# A nanobody interface with a Bacillales acylphosphatase

Target, an acylphosphatase from Bacillales: MVRYHILVTGKVQGVGFRRFTQKQAVNLKIVGWVRNKLDGTVEIEAEGKPQNMNDFITLLWQGPLRAVVDQVQSQPIRGLKGYRRFVIKRNG

Starting nanobody (VHH): QVQLQESGGGLVQAGGSLRLSCAASGSISSSNPRTWYRQAPGKQREWVATMLSKNRIVYASSVEGRFTLSRDNAKNTVYLQMNSLKPEDTAVYYCNLLEGGRFYWGQGTQVTVSS

A model of the two together, with the target as the first chain:
């Protein structure tokens, strides 16, 4: 189990990105959260098995049909929060 | 360190075919996802196709049915077979790979499709 903080930049808000992210997370048994930030980015915190995490982060470059992804930045985080599901979190 | 090398680009007439290669070296699993992107002059980078673990492949709608991903695990190489090429497929094609939370990119290979 690994934990990552992820930022996605581009045309990524108002295009169904958070629902796309939640769907991929459920399929890959990733737990955590996704939210829109005021600066126009999408922020994610995710926990899962290393191979599934690699697939999850890679799929963020695709995004939903209307998205244009400019960058996916990811950083490992020491320790686990122990999330139990993947949720869409309030904007911050 | 992870290094990626794209090859197989070139000049081809519309309707033709090319096969691109993305060879990876370094300490990586053969199951690490590989993604192909392309960028034409003056345009945004466009996602083309992704090879995920366990043989799951996803294509952009603009190339589905014409492009095919495959892999050779012994060579740690992913191939993009491009058939029925069109002038709008003209771009520099890039491969990337995620390892340890970091994306690694190749230098790109030029594909030019003439009418």
């Amino acid at each position: 189990m690994v934990r990552y903080h992820i930022l996605v930049t581009g045309k990524v808000q108002g295009v169904g990105f958070r629902r796309f992210t939640q769907k991929q997370a459920v399929n890959l048994k990733i737990v955590g959260w996704v939210r829109n930030k005021l600066d126009g980015t999408v922020e994610i915190e995710a926990e899962g098995k290393p191979q599934n995490m690699n697939d999850f982060i890679t799929l963020l470059w695709q995004g939903p049909l209307r998205a244009v992804v400019d960058q996916v930045q990811s950083q490992p985080i020491r320790g686990l929060k122990g999330y139990r599901r993947f949720v869409i979190k309030r904007n911050g | 360190q992870v290094q990626l090398q794209e090859s197989g680009g070139g000049l081809v007439q519309a309707g033709g075919s090319l096969r691109l290669s993305c060879a990876a070296s370094g300490s990586i699993s053969s199951s690490n996802p590989r993604t192909w992107y392309r960028q034409a002059p003056g345009k945004q980078r466009e996602w083309v196709a992704t090879m995920l673990s366990k043989n799951r492949i996803v294509y952009a709608s603009s190339v589905e049915g014409r492009f095919t991903l495959s892999r050779d695990n012994a060579k740690n190489t992913v191939y993009l077979q491009m058939n029925s090429l069109k002038p709008e497929d003209t771009a520099v094609y890039y491969c990337n790979l995620l390892e340890g939370g970091r994306f690694y990119w190749g230098q790109g290979t030029q594909v030019t499709v003439s009418s």

The site comprised a helical face of the target (Q51, N54, D55, I57, T58, L59, W61 and Q62) and neighbouring strand residues (Y4, V68, V69 and S74). All three CDR loops and several framework residues of the starting nanobody contacted it. Numbering is sequential along each chain and follows no antibody scheme.

All structures and effects were computed by a structure prediction model, not measured, and may not reflect real binding. Each round made substitutions in the best design so far and was compared with it.

## The CDR loops and the helical face

In round 1, P33L+V58A+L98I moved predicted binding sharply downward. Binder P33 had rested against target N54 and T58, binder L98 against target N54 and I57, and binder V58 had grazed target Q62. The variant could not be placed reliably, so no single substitution could be blamed.

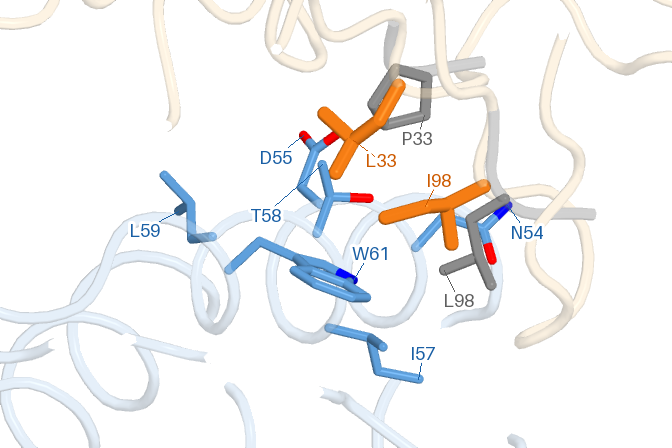
P33L and L98I overlaid on the earlier pose near target N54, I57 and T58, with old side chains gray, new ones orange and target residues blue. Here and below, any dashes link polar atoms that lie close in one sampled model; some don't hold up in repeat predictions, and the text doesn't count them.

The round 2 variant, S31R+L52W, was predicted to bind far worse. Binder S31 had lightly touched target Q51, and binder L52 had lain against target D55 and L59. Both replacements were much larger and may have crowded the helix, but no dependable complex emerged to show this.

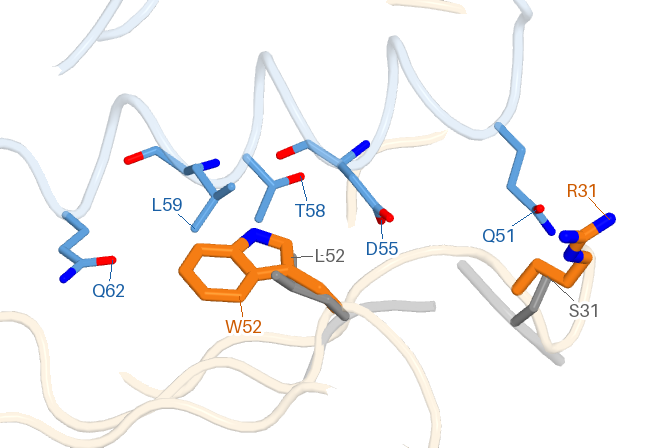
L52W and S31R overlaid on the earlier pose near target Q51, D55 and L59.

When L98F+G101A was introduced in round 3, modelled binding held about steady. Binder F98 kept the leucine's contacts and also reached target S74. Binder A101 lost the glycine's backbone hydrogen bond to target S74 but met target Y4 and P76. Gains and losses may have cancelled, and the pair was not retained.

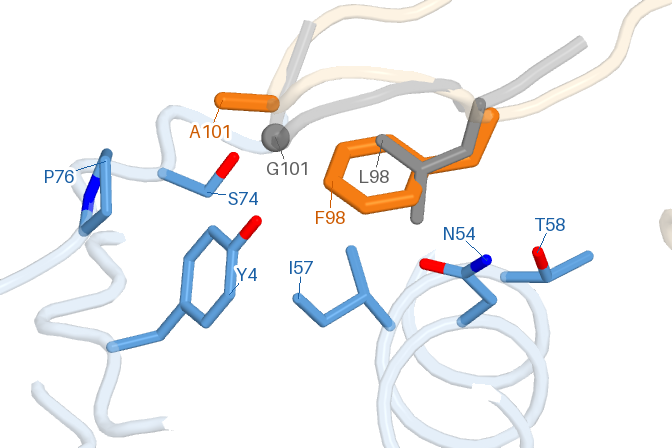
L98F and G101A with target Y4, N54, I57, S74 and P76.

According to the model, S31Y+P33M+L52Y in round 4 likely diminished binding greatly. Larger side chains replaced three binder residues that had faced target Q51, N54, D55, T58 and L59. The resulting pose was uncertain, leaving their separate effects unknown.

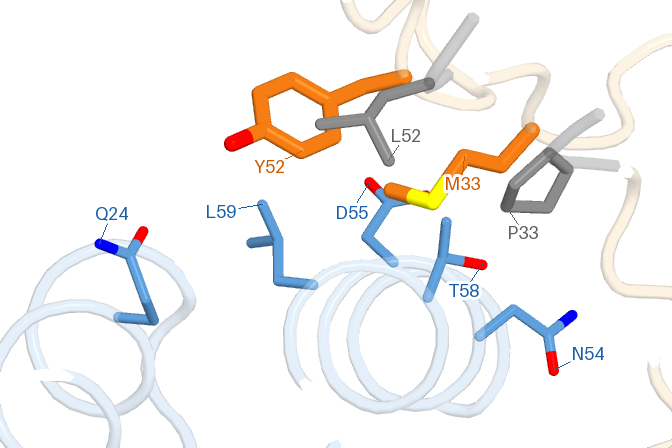
L52Y and P33M with target N54, D55, T58 and L59.

## CDR3 and the surface around target W61

In round 5, F103A moved predicted binding sharply upward. The binder's phenylalanine had covered target I57, T58, W61 and V72, whereas alanine touched only W61. Elsewhere, binder L98 gained contact with target T58, binder R45 hydrogen-bonded to the backbone of target V69, and the backbone of binder G100 bonded to target Y4. Despite its extensive contacts, the ring had probably kept the surrounding residues from settling against the target. This variant became the best design so far.

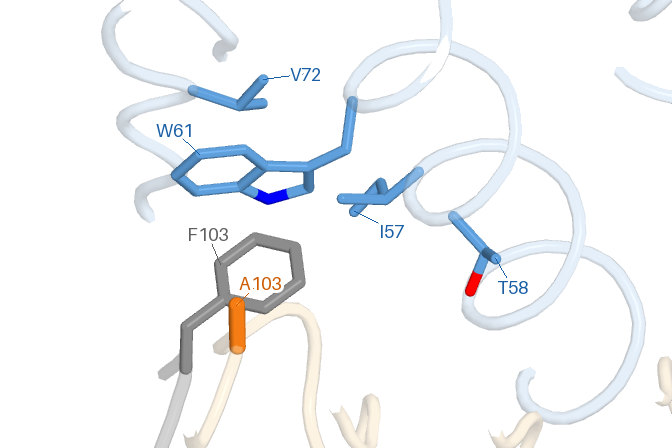
F103A with target I57, T58, W61 and V72.

The round 6 variant, L52A+G101N+A103W, was expected to bind far worse. It shortened binder L52, then against target D55 and T58, and replaced binder G101, whose backbone bonded to target N54 and S74. It also returned a large ring to the position facing target W61. Any of these could have contributed, as the complex was not reliably modelled.

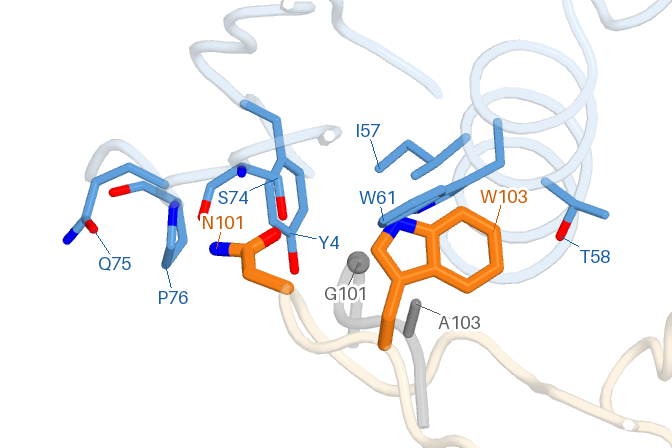
G101N and A103W overlaid on the earlier pose near target Y4, W61 and S74.

With P33A+G101D in round 7, predicted binding declined steeply, and no trustworthy pose remained. Binder P33 had contacted target N54, D55 and T58. Proline restricts a backbone and glycine permits unusual turns, so either substitution might have reshaped a contacting loop.

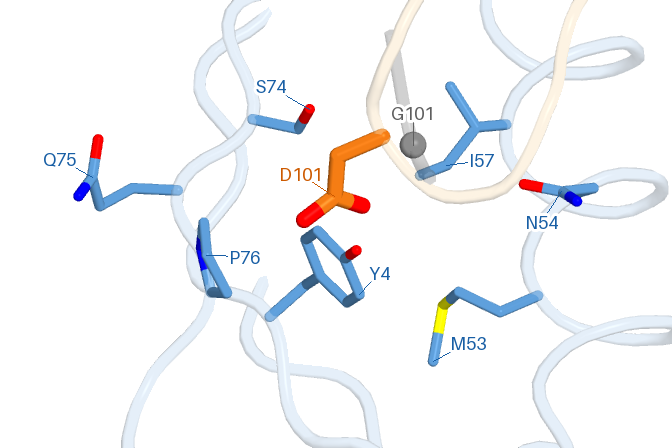
G101D overlaid on the earlier pose near target Y4, N54 and S74.

## The CDR3 loop beside target Y4, N54 and S74

The model indicated that L98P+E99S in round 8 likely weakened binding greatly. Binder P98 still met target I57 and T58, and S99, like the glutamate, only brushed target N54. However, the backbones of binder G100 and G101 lost their hydrogen bonds to target N54, and binder P33 lost contact with target D55. Proline may have distorted the loop while preserving its own contacts.

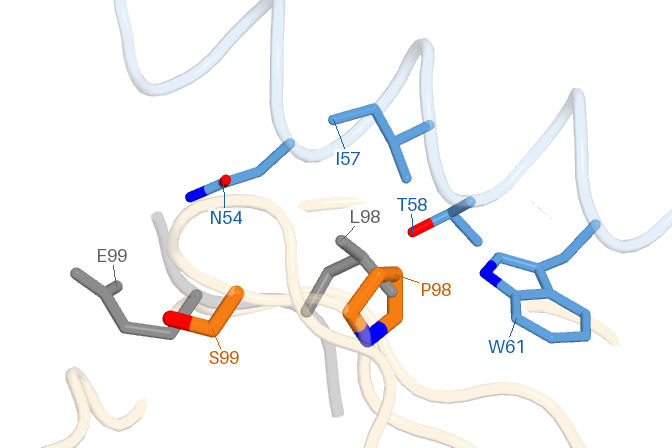
L98P and E99S with target N54, I57, T58 and W61.

In round 9, S31F+G100P+A103N sent computed binding far downward. The backbone of binder G100 had bonded to target Y4 and N54, and proline has no amide hydrogen to donate. The variant also put a ring near target Q51 and a polar group near target W61. Without a reliable pose, these possible causes could not be separated.

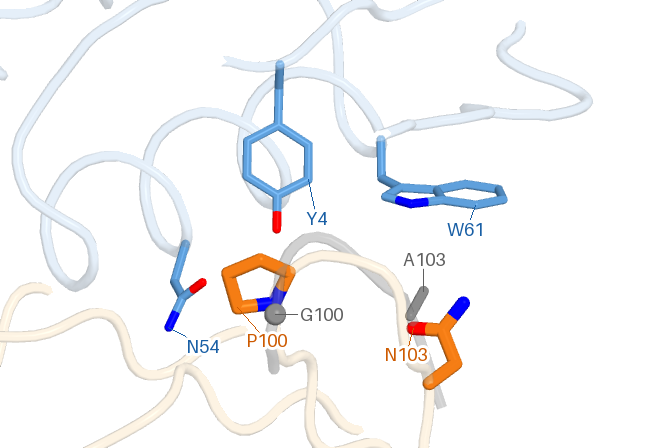
G100P and A103N with target Y4, N54 and W61.

The round 10 variant, R56K+G100Q+A103F, was predicted to bind much worse. Binder position 56 made no stable contact either way. Binder F103 recovered its contacts with target I57, T58 and V72, but binder Q100 lost the glycine's backbone bonds and only skimmed target Y4. Binder L98 also left target T58, and binder G101 lost its bond to target N54. This resembled round 5 in reverse, although the glutamine may have contributed.

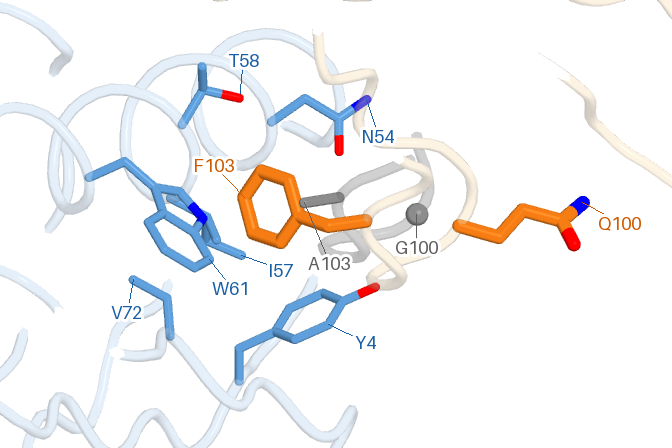
A103F and G100Q with target Y4, N54, I57, T58, W61 and V72.

When S53G+G101Y was introduced in round 11, expected binding fell steeply. Binder S53 had touched target Q51 and hydrogen-bonded to target D55 through both backbone and side chain. Glycine removed that hydroxyl, while tyrosine added bulk where CDR3 approached target N54 and S74. The model could not position the variant with confidence.

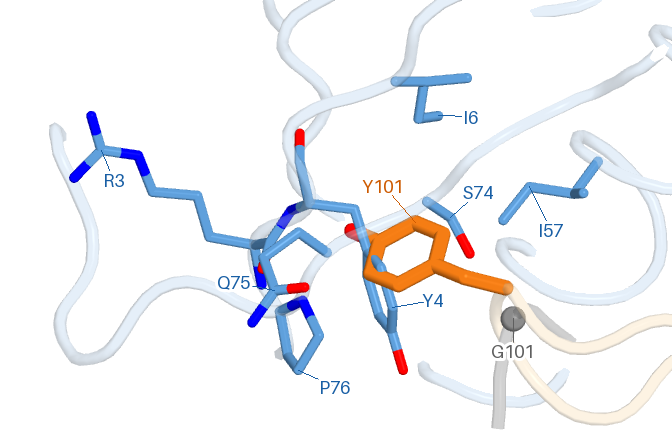
G101Y overlaid on the earlier pose near target Y4, I57, S74 and P76.

According to the model, L98V+R102Q in round 12 likely enhanced binding. Binder V98 retained target I57 and T58 and added N54. Binder R102 had scarcely reached target S74, whereas Q102 hydrogen-bonded to both its backbone and its side chain. Binder P33 lost contact with target D55. A compact hydrophobic residue and a shorter, neutral amide apparently fitted well, though neither was tested alone. Both were carried forward.

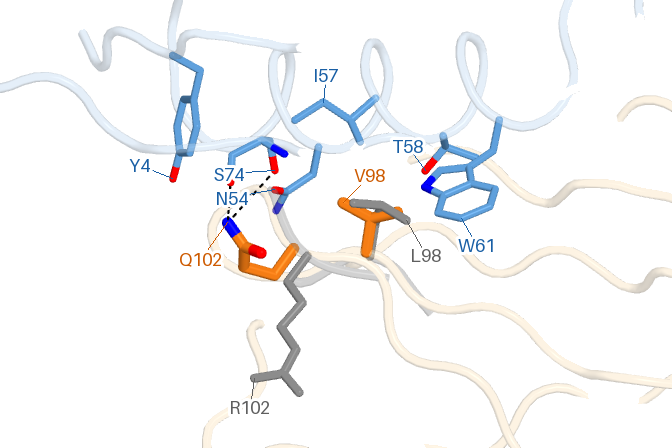
L98V and R102Q with target N54, I57, T58 and S74.

In round 13, S31L+V98L moved predicted binding far downward. Binder S31 had by then formed a hydrogen bond to target Q51, which leucine could not reproduce. Binder L98 lost the valine's contact with target N54, binder G100 lost its bond to the same residue, and binder Q102 no longer bonded to target S74. The longer side chain at 98 may have shifted CDR3, although the change at 31 could also have mattered.

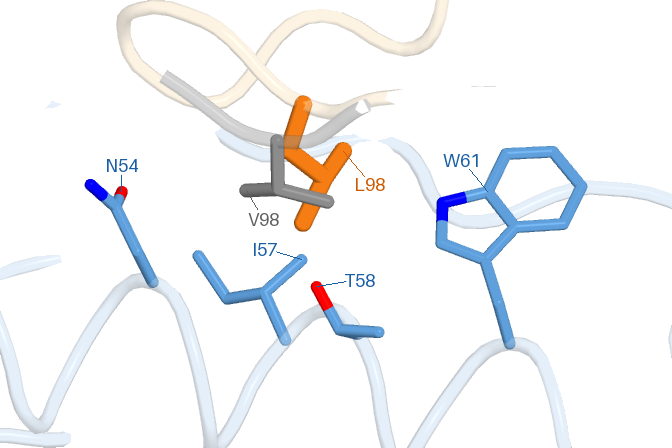
V98L with target N54, I57, T58 and W61.

## CDR2 and CDR3 along the helix

The round 14 variant, K54D+G100D, was predicted to bind better. Binder K54 had grazed target Q51, and its replacement made no lasting contact. Binder D100 kept the backbone bonds to target Y4 and N54, so glycine was not required there, while binder L52 lost contact with target L59. The contacts did not explain the gain, which may have involved charge or loop shape. Both substitutions were kept.

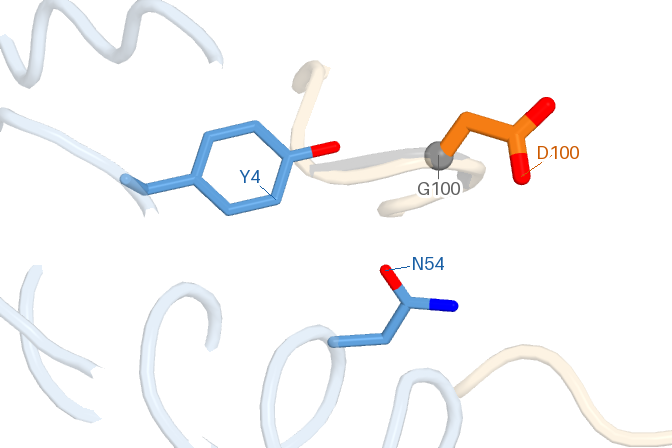
G100D with target Y4 and N54.

When I28T+L52Y+E99K was introduced in round 15, modelled binding improved. Binder position 28 still had no steady contact, and K99 touched target N54 as lightly as glutamate had. Binder Y52 kept target D55 and regained L59, while binder S31 settled against target Q51. Tyrosine's longer reach was a plausible contributor, but its effect was not isolated. Its presence here suggested that round 4 had suffered from the other substitutions or the earlier background. All three were carried forward.

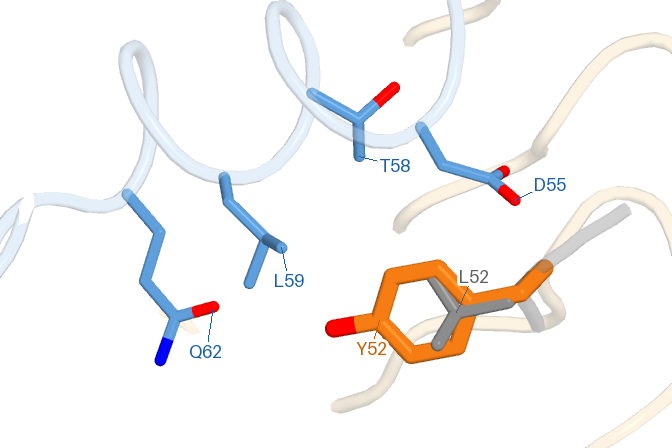
L52Y with target D55, T58, L59 and Q62.

The model suggested that D100N+Q102R in round 16 likely reduced binding greatly. It removed the charge at binder position 100, beside target Y4 and N54, and replaced the glutamine that bonded to target S74. Loss of those glutamine bonds would be consistent with round 12, but the pose was too uncertain to confirm it.

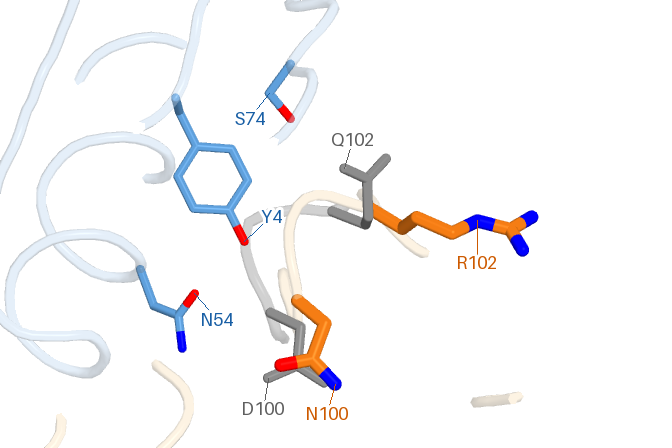
D100N and Q102R overlaid on the earlier pose near target Y4, N54 and S74.

## Residues facing target T58

In round 17, V98T+A103Q drove predicted binding sharply downward. Binder T98 kept target N54 and hydrogen-bonded to target T58, but lost contact with target I57. Binder Q103 still met target W61. Binder P33 and R45 gained contacts with target D55 and W61, respectively, while binder Y37 lost its bond to the backbone of target Q62. Burying polar groups against this largely hydrophobic patch probably cost more than the new contacts returned.

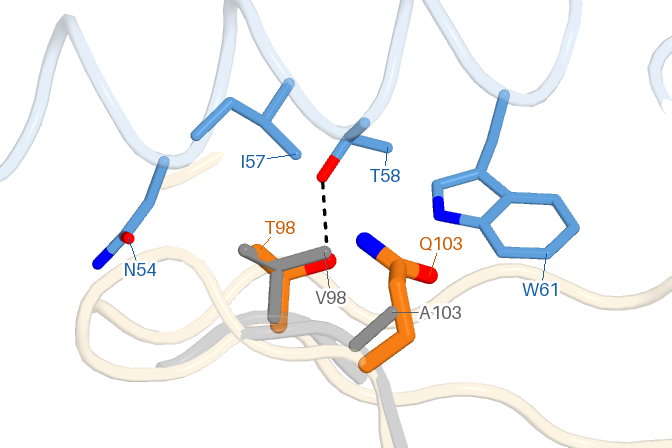
V98T and A103Q with target N54, I57, T58 and W61.

The round 18 variant, T35S, was expected to bind about equally well. Both residues made only marginal contact with target T58, so the methyl group appeared to contribute little. The substitution was not retained.

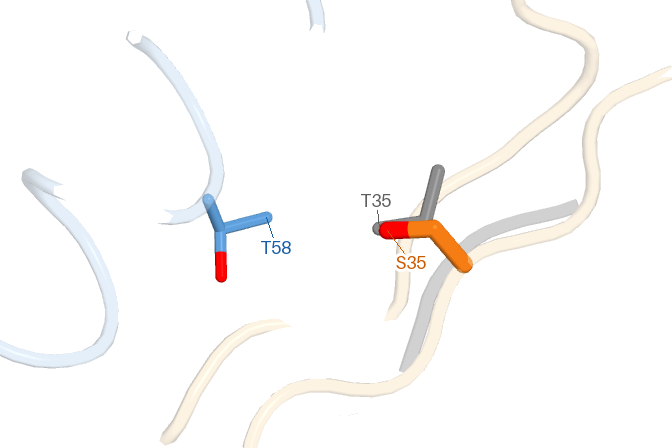
T35S with target T58.

## The complete interface

The best design overall came from round 15 and carried I28T+L52Y+K54D+L98V+E99K+G100D+R102Q+F103A. It had a confidently modelled interface and was predicted to bind far better than the starting nanobody.

Final nanobody: QVQLQESGGGLVQAGGSLRLSCAASGSTSSSNPRTWYRQAPGKQREWVATMYSDNRIVYASSVEGRFTLSRDNAKNTVYLQMNSLKPEDTAVYYCNLVKDGQAYWGQGTQVTVSS

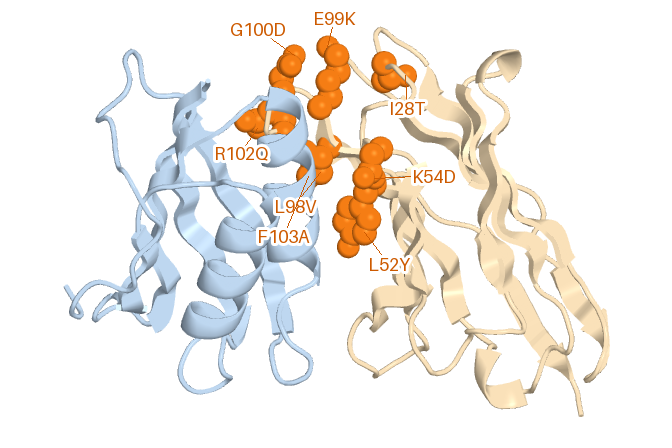
The final complex, with the target pale blue, the binder pale orange and side chains that differ from the start as orange spheres.

The predictions favored a compact CDR3 lying close to the target. The clearest preference, isolated by a single substitution, was alanine over phenylalanine at binder 103, beside target W61. The best combination also had a small hydrophobic valine at 98 against target N54, I57 and T58, and a neutral glutamine at 102 bonding to target S74. The backbones of binder D100 and G101 bonded to target Y4, N54 and S74.

Along the helix, the favored design used a small serine at binder 31 beside target Q51, proline at 33 against target N54 and T58, tyrosine at 52 across target D55 and L59, and serine at 53 bonding to target D55. Framework contacts completed the interface: binder Y37 and W47 with target Q62, binder Q44 and R45 with target V68 and V69, and binder W105 with target W61.

The predictions argued against large or polar residues at binder 103, proline at 98 or 100, threonine at 98, bulk at 31, anything larger than alanine at 101, and replacement of P33 or S53. Most of these cautions came from combined substitutions and remained tentative. Overall, the model favored side chains that left room for the CDR3 hydrogen bonds over those that simply covered more of the target.